# Mutating an antibody Fv against the acyl carrier protein of Cyclobacterium xiamenense

Target: MGLQRQPMESKFIAIIGYVLELEEQTLELSDRFDAFPEWDSMAQLTLMSELKEKFAFAIEASELRSVETLGELYRRIQAETPKY

Starting Fv: VH: QVQLVQSGAEVAKPGTSVKLSCKASGYIPRKYISQWVKQRPGQGLEWIGTILNSSNVAGYAQKFQGKATLTADKSSKTVYMHLSSLASEDSAVYYCARQPVRRAYRFEYWGQGTSVTVSS VL: DIVMTQSHLSMSTSLGDPVSITCKASQDIRKNLAWYQQKPGQSPRRLIYSASNRAIGVPDRFTGSGAGTDFTFTISSVQAEDLAVYYCQQHYSLSLTFGGGTKLEIK

Predicted starting complex, target first:
Amino acid sequence: MGLQRQPMESKFIAIIGYVLELEEQTLELSDRFDAFPEWDSMAQLTLMSELKEKFAFAIEASELRSVETLGELYRRIQAETPKY
Amino acid sequence: QVQLVQSGAEVAKPGTSVKLSCKASGYIPRKYISQWVKQRPGQGLEWIGTILNSSNVAGYAQKFQGKATLTADKSSKTVYMHLSSLASEDSAVYYCARQPVRRAYRFEYWGQGTSVTVSS
Amino acid sequence: DIVMTQSHLSMSTSLGDPVSITCKASQDIRKNLAWYQQKPGQSPRRLIYSASNRAIGVPDRFTGSGAGTDFTFTISSVQAEDLAVYYCQQHYSLSLTFGGGTKLEIK
């Protein structure tokens, strides 16, 4: 009965923590990408790679740059990986 | 102690293609990012594209979309760049560089460059 | 694409003197800027990343500063081996872009 994130959200947050080299507990879906000093071109490439490998989710760099918050990206991943 | 060794000079005819290689000698991280750079004679540096070896996810400059294709072979620790439809403006030295995925930018290793000459 | 402009194509200085090279971005890139050195006949070498951090093995006479759109690379006391072309490169977003380069000549 814990207050747990959904498994998919936990997986996503773990990826963000890996990419930004930040602890997962410090991350929230409301966080903006551009508030992280670590969010640069190589972090963007690394995130694209992790999403492809872990979620089978492909995103172009230009599309990724249009994303403002962690939650916005998460919702795009959910929308593009339907399970019926 | 890491050296990137690039393949030898290429002389090619217009309209053909060439595949350049960049292989690490010595220890390298399992996951790395490789950037590729073009330099025409007497000109500045021009970014072509960057690839992450583990996934083959890559980004390219618009000018090189359709011209250059980067691939990484995990087993041989080699990154390749394929240049298609060669023209005189493709004559240049091409450099590869690599950096770790983690702690990016602290360490960066460069190859010696590969000269490509396109002539009829 | 983010355009990186180095307004001086070349600069001339004397041994032991300081020199500063500037780079301007066409948009705010925060601190995501690198400085590269390319000596004659050699591959490029990254000296500075994230505007002000020295890469491994880079002497402390090389410094970088700036944020946003305006960046400066400084050599505090120029040595003979510093003869090179210096390039800025933004690492804010893909596509990465280089400045046009500034050639440092030593009198």
């Amino acid at each position: 009965m814990g207050l747990q994130r959904q498994p998919m959200e936990s997986k996503f947050i773990a990826i963000i923590g890996y990419v930004l080299e930040l602890e997962e507990q410090t991350l929230e879906l409301s966080d903006r990408f551009d508030a992280f000093p670590e969010w640069d071109s190589m972090a963007q490439l690394t995130l694209m790679s992790e999403l492809k490998e872990k979620f089978a989710f492909a995103i172009e760099a230009s599309e990724l740059r249009s994303v403002e918050t962690l939650g916005e990206l998460y919702r795009r991943i959910q929308a593009e990986t339907p399970k019926y | 102690q890491v050296q990137l060794v690039q393949s030898g000079a290429e002389v090619a005819k217009p309209g053909t293609s060439v595949k350049l290689s960049c292989k690490a000698s010595g220890y390298i991280p399992r996951k790395y990012i490789s950037q590729w750079v073009k330099q025409r004679p007497g000109q500045g540096l021009e970014w072509i594209g960057t690839i992450l070896n583990s996934s083959n996810v890559a980004g390219y400059a618009q000018k090189f979309q359709g011209k250059a294709t980067l691939t990484a072979d995990k087993s041989s620790k080699t990154v390749y760049m394929h240049l298609s439809s060669l023209a005189s403006e493709d004559s240049a030295v091409y450099y590869c560089a690599r950096q770790p995925v983690r702690r990016a930018y602290r360490f960066e290793y460069w190859g010696q460059g590969t000269s490509v000459t396109v002539s009829s | 694409d983010i355009v990186m402009t180095q307004s001086h194509l070349s600069m001339s200085t004397s041994l032991g003197d300081p020199v500063s090279i500037t780079c301007k971005a066409s948009q705010d890139i925060r601190k995501n800027l690198a400085w590269y050195q390319q000596k004659p006949g050699q591959s490029p070498r990254r000296l500075i990343y994230s505007a002000s951090n020295r890469a491994i093995g880079v002497p402390d006479r090389f410094t970088g500063s700036g944020a946003g759109t305006d960046f400066t690379f400084t050599i505090s006391s120029v040595q003979a081996e510093d003869l090179a072309v210096y390039y800025c490169q933004q690492h804010y977003s893909l596509s990465l872009t280089f400045g046009g380069g500034t050639k440092l000549e030593i009198k």

The site on this acyl carrier protein centres on the helix from Ser41 to Lys54, hydrophobic around Met42 and Leu45 and charged at its far end. VH lies along it, while VL meets its beginning and the preceding Asp40 loop.

Antibody residues are marked VH or VL and numbered sequentially along each chain; unmarked residues are the target's. All structures and outcomes here are computed predictions, with no assay behind them.

## Step 1: VH Val57Gln + VL Tyr92Phe

VH Val57 rests against Met48, Ser49 and Lys52, while VL Tyr92 makes backbone hydrogen bonds with Ser41 and Gln44. The modelled interface deteriorates. VL Phe92 keeps those bonds, but VH Gln57 retains only Ser49 and its neighbours lose Glu53, suggesting that a flexible polar side chain fits poorly here.

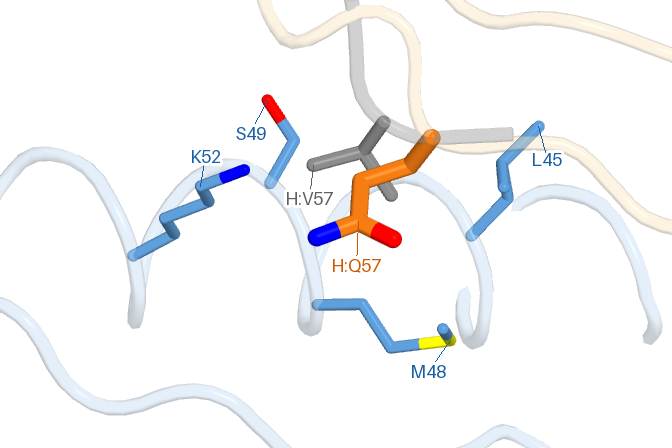
VH Val57Gln beside Met48, Ser49 and Lys52, with the old side chain gray, the new one orange and target residues blue. Throughout, dashed lines are the polar contacts of just the one model drawn; the text goes by what most predictions agree on, which may be fewer bonds.

## Step 2: VL Arg30Leu + VL Ser95His

VL Arg30 hydrogen-bonds to the backbone of Asp34 and Trp39; VL Ser95 grazes Arg65. Computed binding goes down. Neither replacement holds a steady contact, and VL His91 loses its bond to Asp40. Leucine's side chain cannot donate hydrogen bonds, which may contribute.

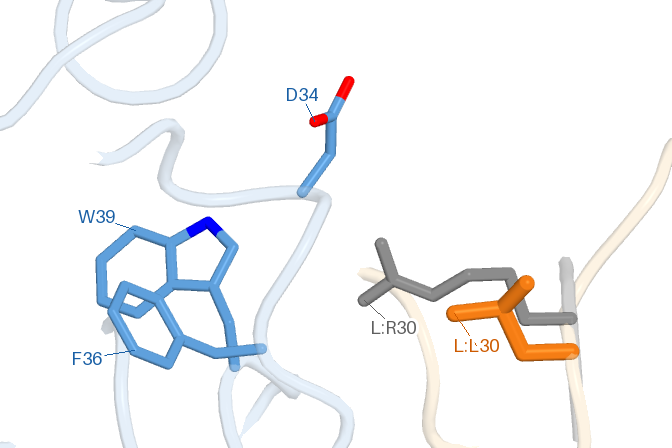
VL Arg30Leu with Asp34, Phe36 and Trp39.

## Step 3: VH Val101Ile + VL His91Trp

VH Val101 brushes Tyr18 and Thr46, and VL His91 hydrogen-bonds to Asp40 and, through its backbone, Ser41. The pair is predicted to weaken binding. VH Ile101 remains peripheral, while VL Trp91 keeps Ser41 but loses Asp40. VL Arg30 also releases Trp39, so the larger ring may disturb this corner.

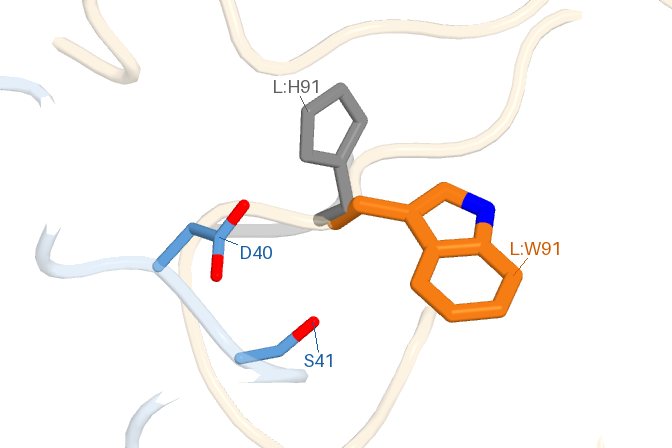
VL His91Trp beside Asp40 and Ser41.

## Step 4: VH Ser55Gly + VL Leu96Trp

VH Ser55 hydrogen-bonds to Ser49, touches Glu53 and makes a backbone bond to Lys52. VL Leu96 leans on Met42. Computed binding falls sharply. VL Trp96 reaches Ser41 and Leu45, but VH Gly55 disengages, VH Ser54 loses Glu53, and VH Leu52 leaves Leu45 and Thr46. Either glycine's flexibility or tryptophan's bulk could unseat CDR-H2.

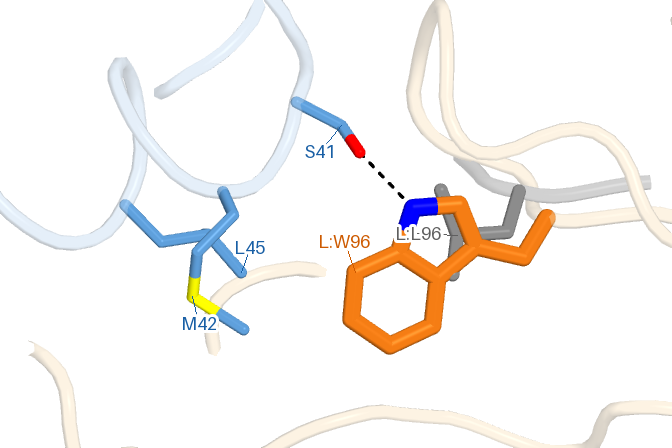
VL Leu96Trp among Ser41, Met42 and Leu45.

## Step 5: VH Ser55Gly + VH Val57Phe + VL Arg30Pro

VH Ser55 and VH Val57 cover the helix around Ser49 and Lys52, while VL Arg30 holds Asp34 and Trp39. The modelled interface deteriorates badly. VH Phe57 preserves valine's contacts, but glycine and proline engage nothing, making lost hydrogen bonds the likelier cause.

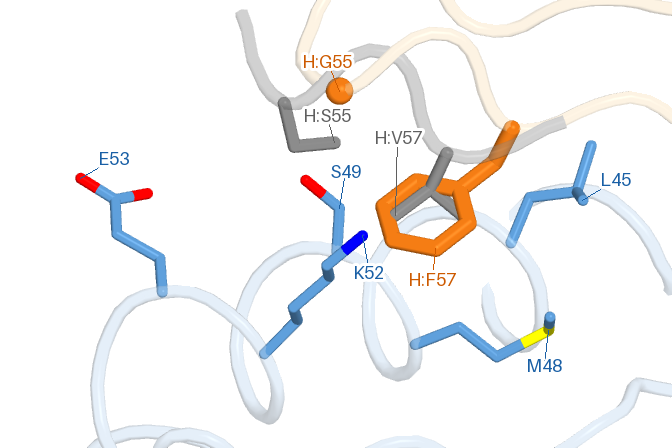
VH Val57Phe + VH Ser55Gly along Met48, Ser49, Lys52 and Glu53.

## Step 6: VH Ala58Thr + VL Tyr92His

VH Ala58 just reaches Leu45, and VL Tyr92 bonds to Ser41 and Gln44 through its backbone. Computed binding goes up, and both mutations enter the parent sequence. VH Thr58 adds a faint touch on Met48; VL His92 keeps the same bonds. These contacts hardly explain the gain.

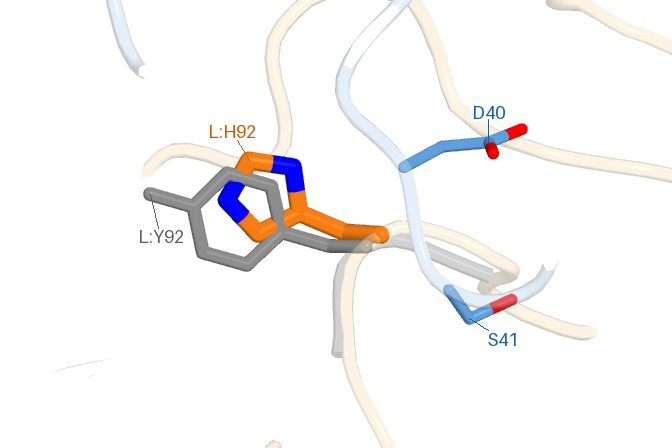
VL Tyr92His near Asp40 and Ser41.

## Step 7: VH Ser55Arg + VH Tyr105Asn

VH Ser55 bonds to Ser49, while VH Tyr105 bonds to Asp40 and lies against Met42. Together the mutations are predicted to weaken binding. VH Arg55 keeps Lys52 and Glu53 but loses Ser49, VH Asn105 disengages, and VH Ser54 loses Glu53. Arginine is probably too long to replace serine's close hydrogen bond.

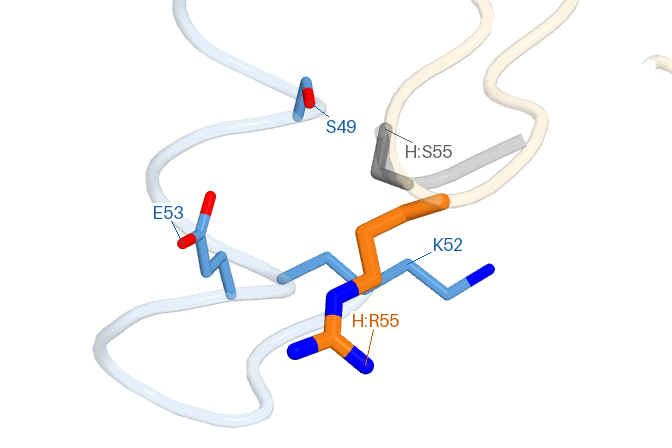
VH Ser55Arg with Ser49, Lys52 and Glu53.

## Step 8: VH Ile33Pro + VH Tyr105His

VH Ile33 contacts Met42 and Leu45, and VH Tyr105 spans Asp40 and Met42. The modelled interface deteriorates. VH Pro33 retains only Met42, VH His105 has no stable partner, and VL Leu96 slips off Met42. Thinner coverage of the hydrophobic patch is a plausible reason.

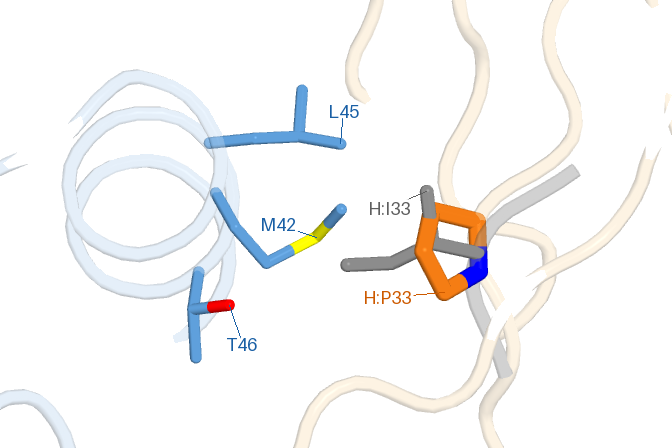
VH Ile33Pro beside Met42, Leu45 and Thr46.

## Step 9: VH Leu52Asn + VL His91Lys + VL His92Ser

VH Leu52 covers Leu45, Thr46 and Ser49. Both VL histidines make backbone bonds with Ser41, and VL His91 also holds Asp40. Computed binding drops. VH Asn52 hydrogen-bonds to Ser49 but abandons Leu45 and Thr46, VL Lys91 loses Asp40, and VL Ser92 loses Ser41. The new polar contact apparently cannot repay these losses.

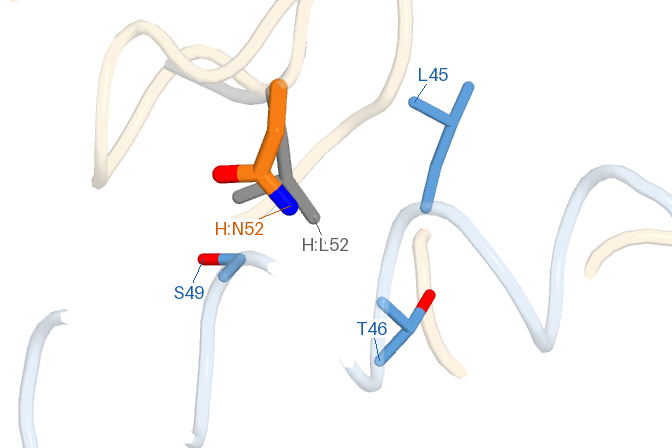
VH Leu52Asn facing Leu45, Thr46 and Ser49.

## Step 10: VH Tyr105Leu + VL His91Asp

Both original side chains hydrogen-bond to Asp40, and the tyrosine also meets Met42. Computed binding is about the same, so the parent sequence stays. The Asp40 bonds disappear, but VL Asp91 preserves the backbone bonds to Ser41. VH Arg103 gains contacts with Glu21 and Glu38, which may compensate.

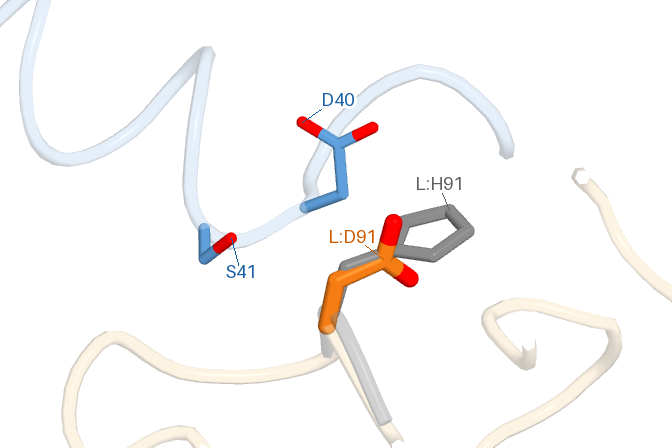
VL His91Asp next to Asp40 and Ser41.

## Step 11: VH Thr50His + VH Val101Tyr + VL Arg30Leu

In the current parent sequence, VH Thr50 touches Met42, VH Val101 touches Thr46, and VL Arg30 bonds to the backbone of Asp34 and Phe36. The combination is predicted to weaken binding greatly. VH His50 shifts to Leu45 and VH Tyr101 adds Tyr18 and a bond to Glu50, but VL Leu30 only skims Pro37 and VH Arg103 loses its Glu21 bond. Crowding by the new rings may compound the lost bonds.

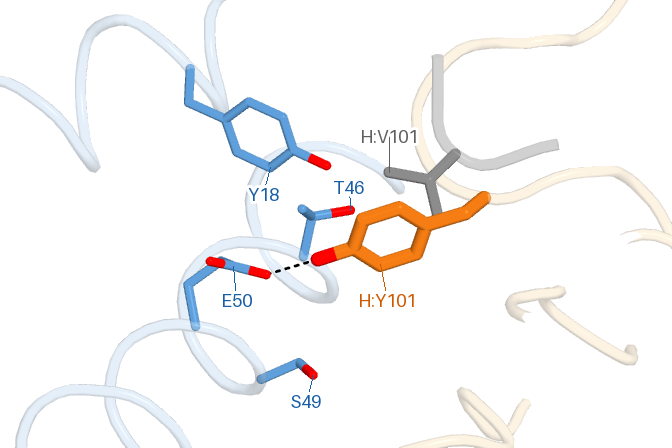
VH Val101Tyr among Tyr18, Thr46 and Glu50.

## Step 12: VH Arg102Ser + VH Tyr105Ile + VL Ser95Met

VH Arg102 lies along Tyr18 and Glu21, bonding to the Tyr18 backbone. VH Tyr105 holds Asp40 and Met42, and VL Ser95 has no steady partner. The modelled interface comes out about level, and nothing is kept. The replacements make glancing contacts at most, but VH Arg103 again picks up Glu21 and Glu38, perhaps offsetting the losses.

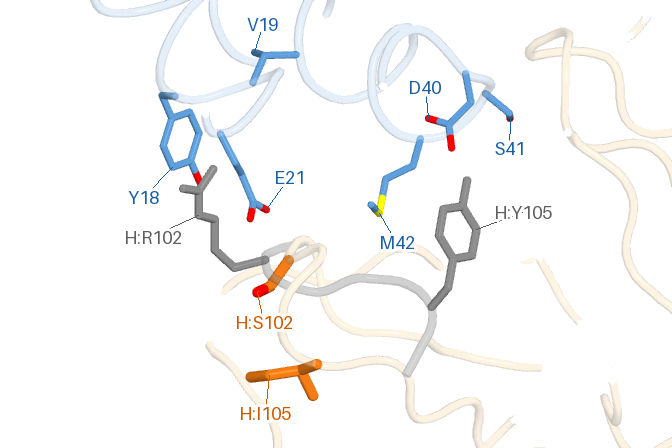
VH Arg102Ser + VH Tyr105Ile with Tyr18, Glu21, Asp40 and Met42.

## Step 13: VH Ser54Arg + VH Ser55Tyr + VL Arg30Tyr

The VH serines hydrogen-bond to Glu53 and Ser49 respectively, and VL Arg30 to Asp34 and Phe36. Computed binding goes down steeply. VH Arg54 forms a salt bridge with Glu53, but VH Tyr55 loses Ser49 and VL Tyr30 merely brushes Asp34. The CDR-H2 turn may sit too near the helix for such large residues.

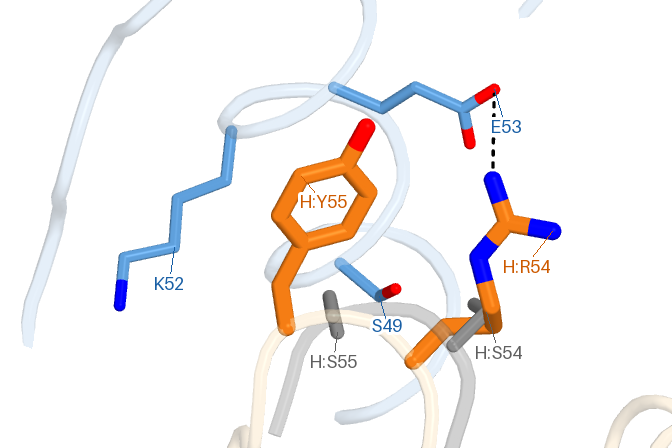
VH Ser55Tyr + VH Ser54Arg beside Ser49, Lys52 and Glu53.

## Step 14: VL Arg30Tyr + VL Asn32Phe

VL Arg30 bonds to Asp34 and Phe36, while VL Asn32 lightly touches Pro37, Trp39 and Asp40. Predicted binding holds roughly steady, leaving the parent sequence unchanged. VL Tyr30 settles on Pro37, and VL Phe32 on Glu38, Trp39 and Asp40. Aromatic packing seems to substitute for the hydrogen bonds.

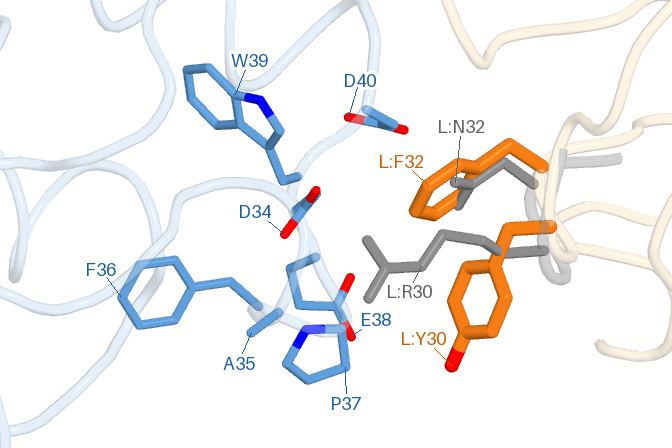
VL Asn32Phe + VL Arg30Tyr along the stretch from Asp34 to Asp40.

## Step 15: VH Ser54Ala + VH Thr58Leu

VH Ser54 hydrogen-bonds to Glu53, and VH Thr58 grazes Leu45 and Met48. Here the modelled interface deteriorates. Alanine has no hydroxyl for Glu53, VH Leu58 makes no lasting contact, and both VH Ile33 and VH Leu52 lose Leu45. This suggests a wider loosening along the helix.

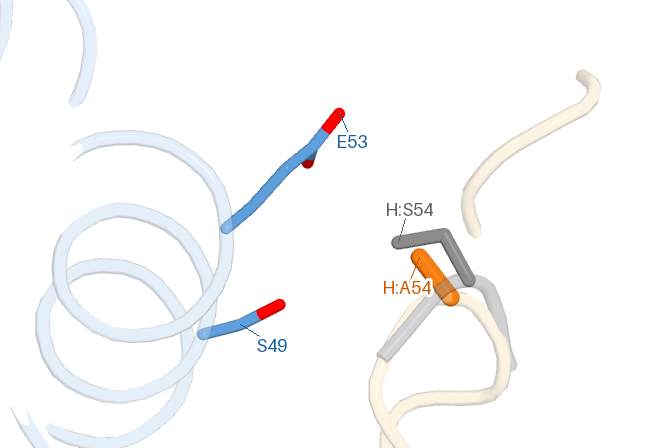
VH Ser54Ala near Ser49 and Glu53.

## Step 16: VH Arg102Asp + VL Leu94Asp

VH Arg102 contacts Tyr18 and Glu21. VL Leu94 nestles among Ser41, Leu45 and Ala61, with a backbone bond to Arg65. A large fall in computed binding follows. VH Asp102 disengages, and VL Asp94 gains a salt bridge to Arg65 while losing Ser41 and Leu45. Repulsion from Glu21 and a charge beside the hydrophobic patch could both contribute.

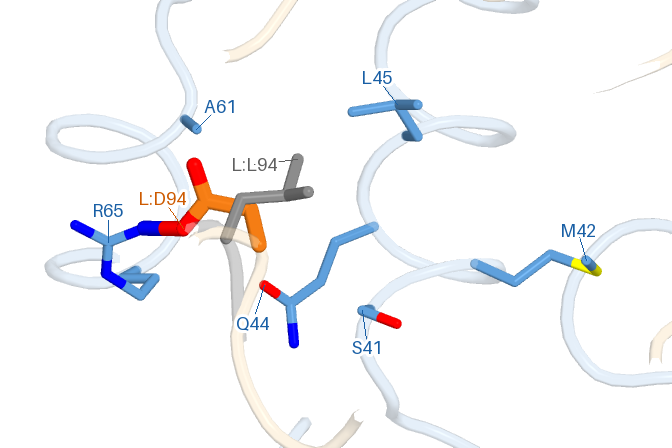
VL Leu94Asp among Ser41, Leu45, Ala61 and Arg65.

## Step 17: VL Arg30Lys + VL Asn32His + VL Ser93Asn

VL Arg30 bonds to Asp34 and Phe36, VL Asn32 skims the Asp40 loop, and VL Ser93 rests on Arg65. The trio is predicted to strengthen binding and joins the parent sequence. VL Lys30 keeps the Asp34 bond, VL His32 bonds to the Pro37 backbone and contacts Asp40, and VL Asn93 adds a bond to Gln44. The new hydrogen bonds probably help, though no mutation is tested alone.

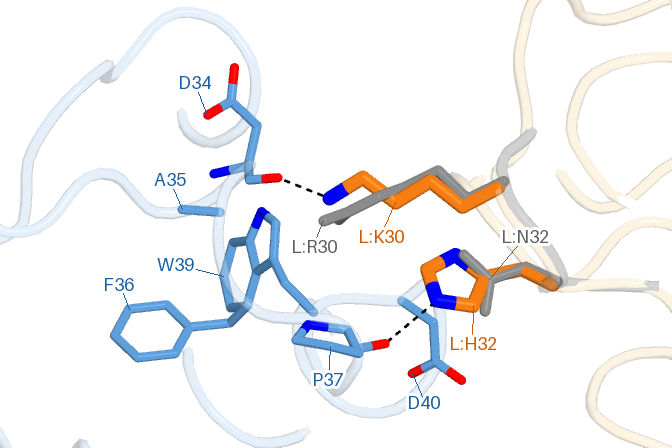
VL Arg30Lys + VL Asn32His with Asp34, Pro37 and Asp40.

## Step 18: VH Tyr105Gln + VL Leu96Val

Both original residues touch Met42, and VH Tyr105 also bonds to Asp40. Computed binding is essentially unchanged, and the parent sequence stands. Both replacements make only light contact, while VH Thr50 gains Leu45. The contacts do not clearly explain this tolerance.

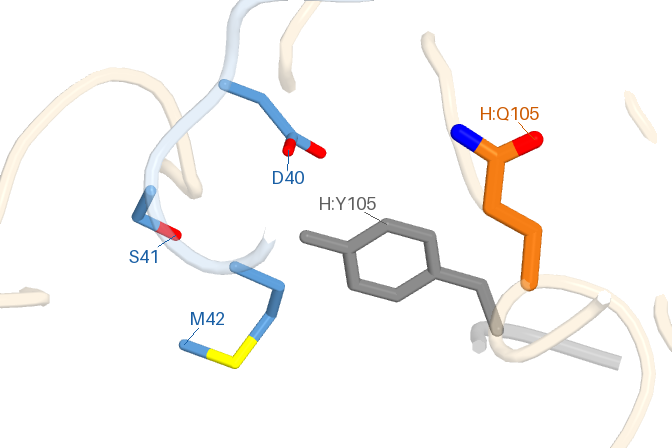
VH Tyr105Gln beside Asp40, Ser41 and Met42.

## The resulting Fv and what the target wants

The best design carries VH Ala58Thr + VL Arg30Lys + VL Asn32His + VL Tyr92His + VL Ser93Asn. Its interface is confidently modelled, and it is predicted to bind better than the starting Fv.

Final Fv: VH: QVQLVQSGAEVAKPGTSVKLSCKASGYIPRKYISQWVKQRPGQGLEWIGTILNSSNVTGYAQKFQGKATLTADKSSKTVYMHLSSLASEDSAVYYCARQPVRRAYRFEYWGQGTSVTVSS VL: DIVMTQSHLSMSTSLGDPVSITCKASQDIKKHLAWYQQKPGQSPRRLIYSASNRAIGVPDRFTGSGAGTDFTFTISSVQAEDLAVYYCQQHHNLSLTFGGGTKLEIK

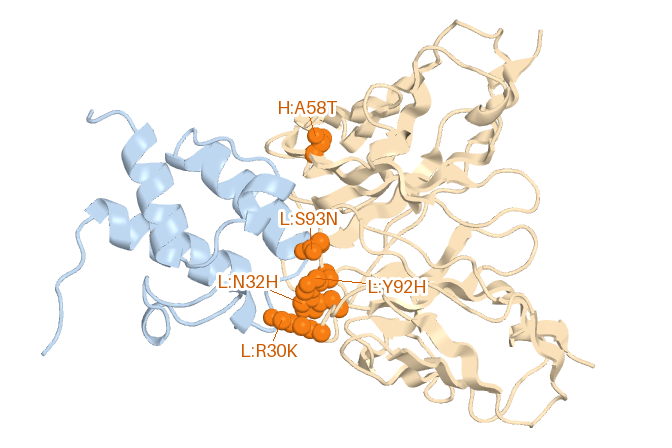
The whole final complex, with the target pale blue, the Fv pale orange and the mutated side chains as orange spheres.

Because mutations always come in groups, preferences at single positions are inferences. The predictions favor hydrophobic side chains at VH 33, VH 52, VH 57 and VL 94, covering Met42, Leu45 and Met48. Further along the helix they favor serines at VH 54 and VH 55, offering small hydroxyl side chains to Glu53 and Ser49.

Around the start of the helix, they favor backbone bonds from VL 91 and VL 92 to Ser41, supported by hydrogen-bond donors at VL 30, VL 32 and VL 93. An aromatic pair at VL 30 and VL 32 only breaks even. VH Tyr105 is more replaceable than its contacts suggest: variants with leucine, isoleucine or glutamine hold level, although those with asparagine or histidine do not.

The predictions argue against glycine or bulky residues in the CDR-H2 turn, polar or charged replacements on the hydrophobic patch, and leucine or proline at VL 30. A new salt bridge is no assurance of better computed binding when existing packing and hydrogen bonds are lost with it.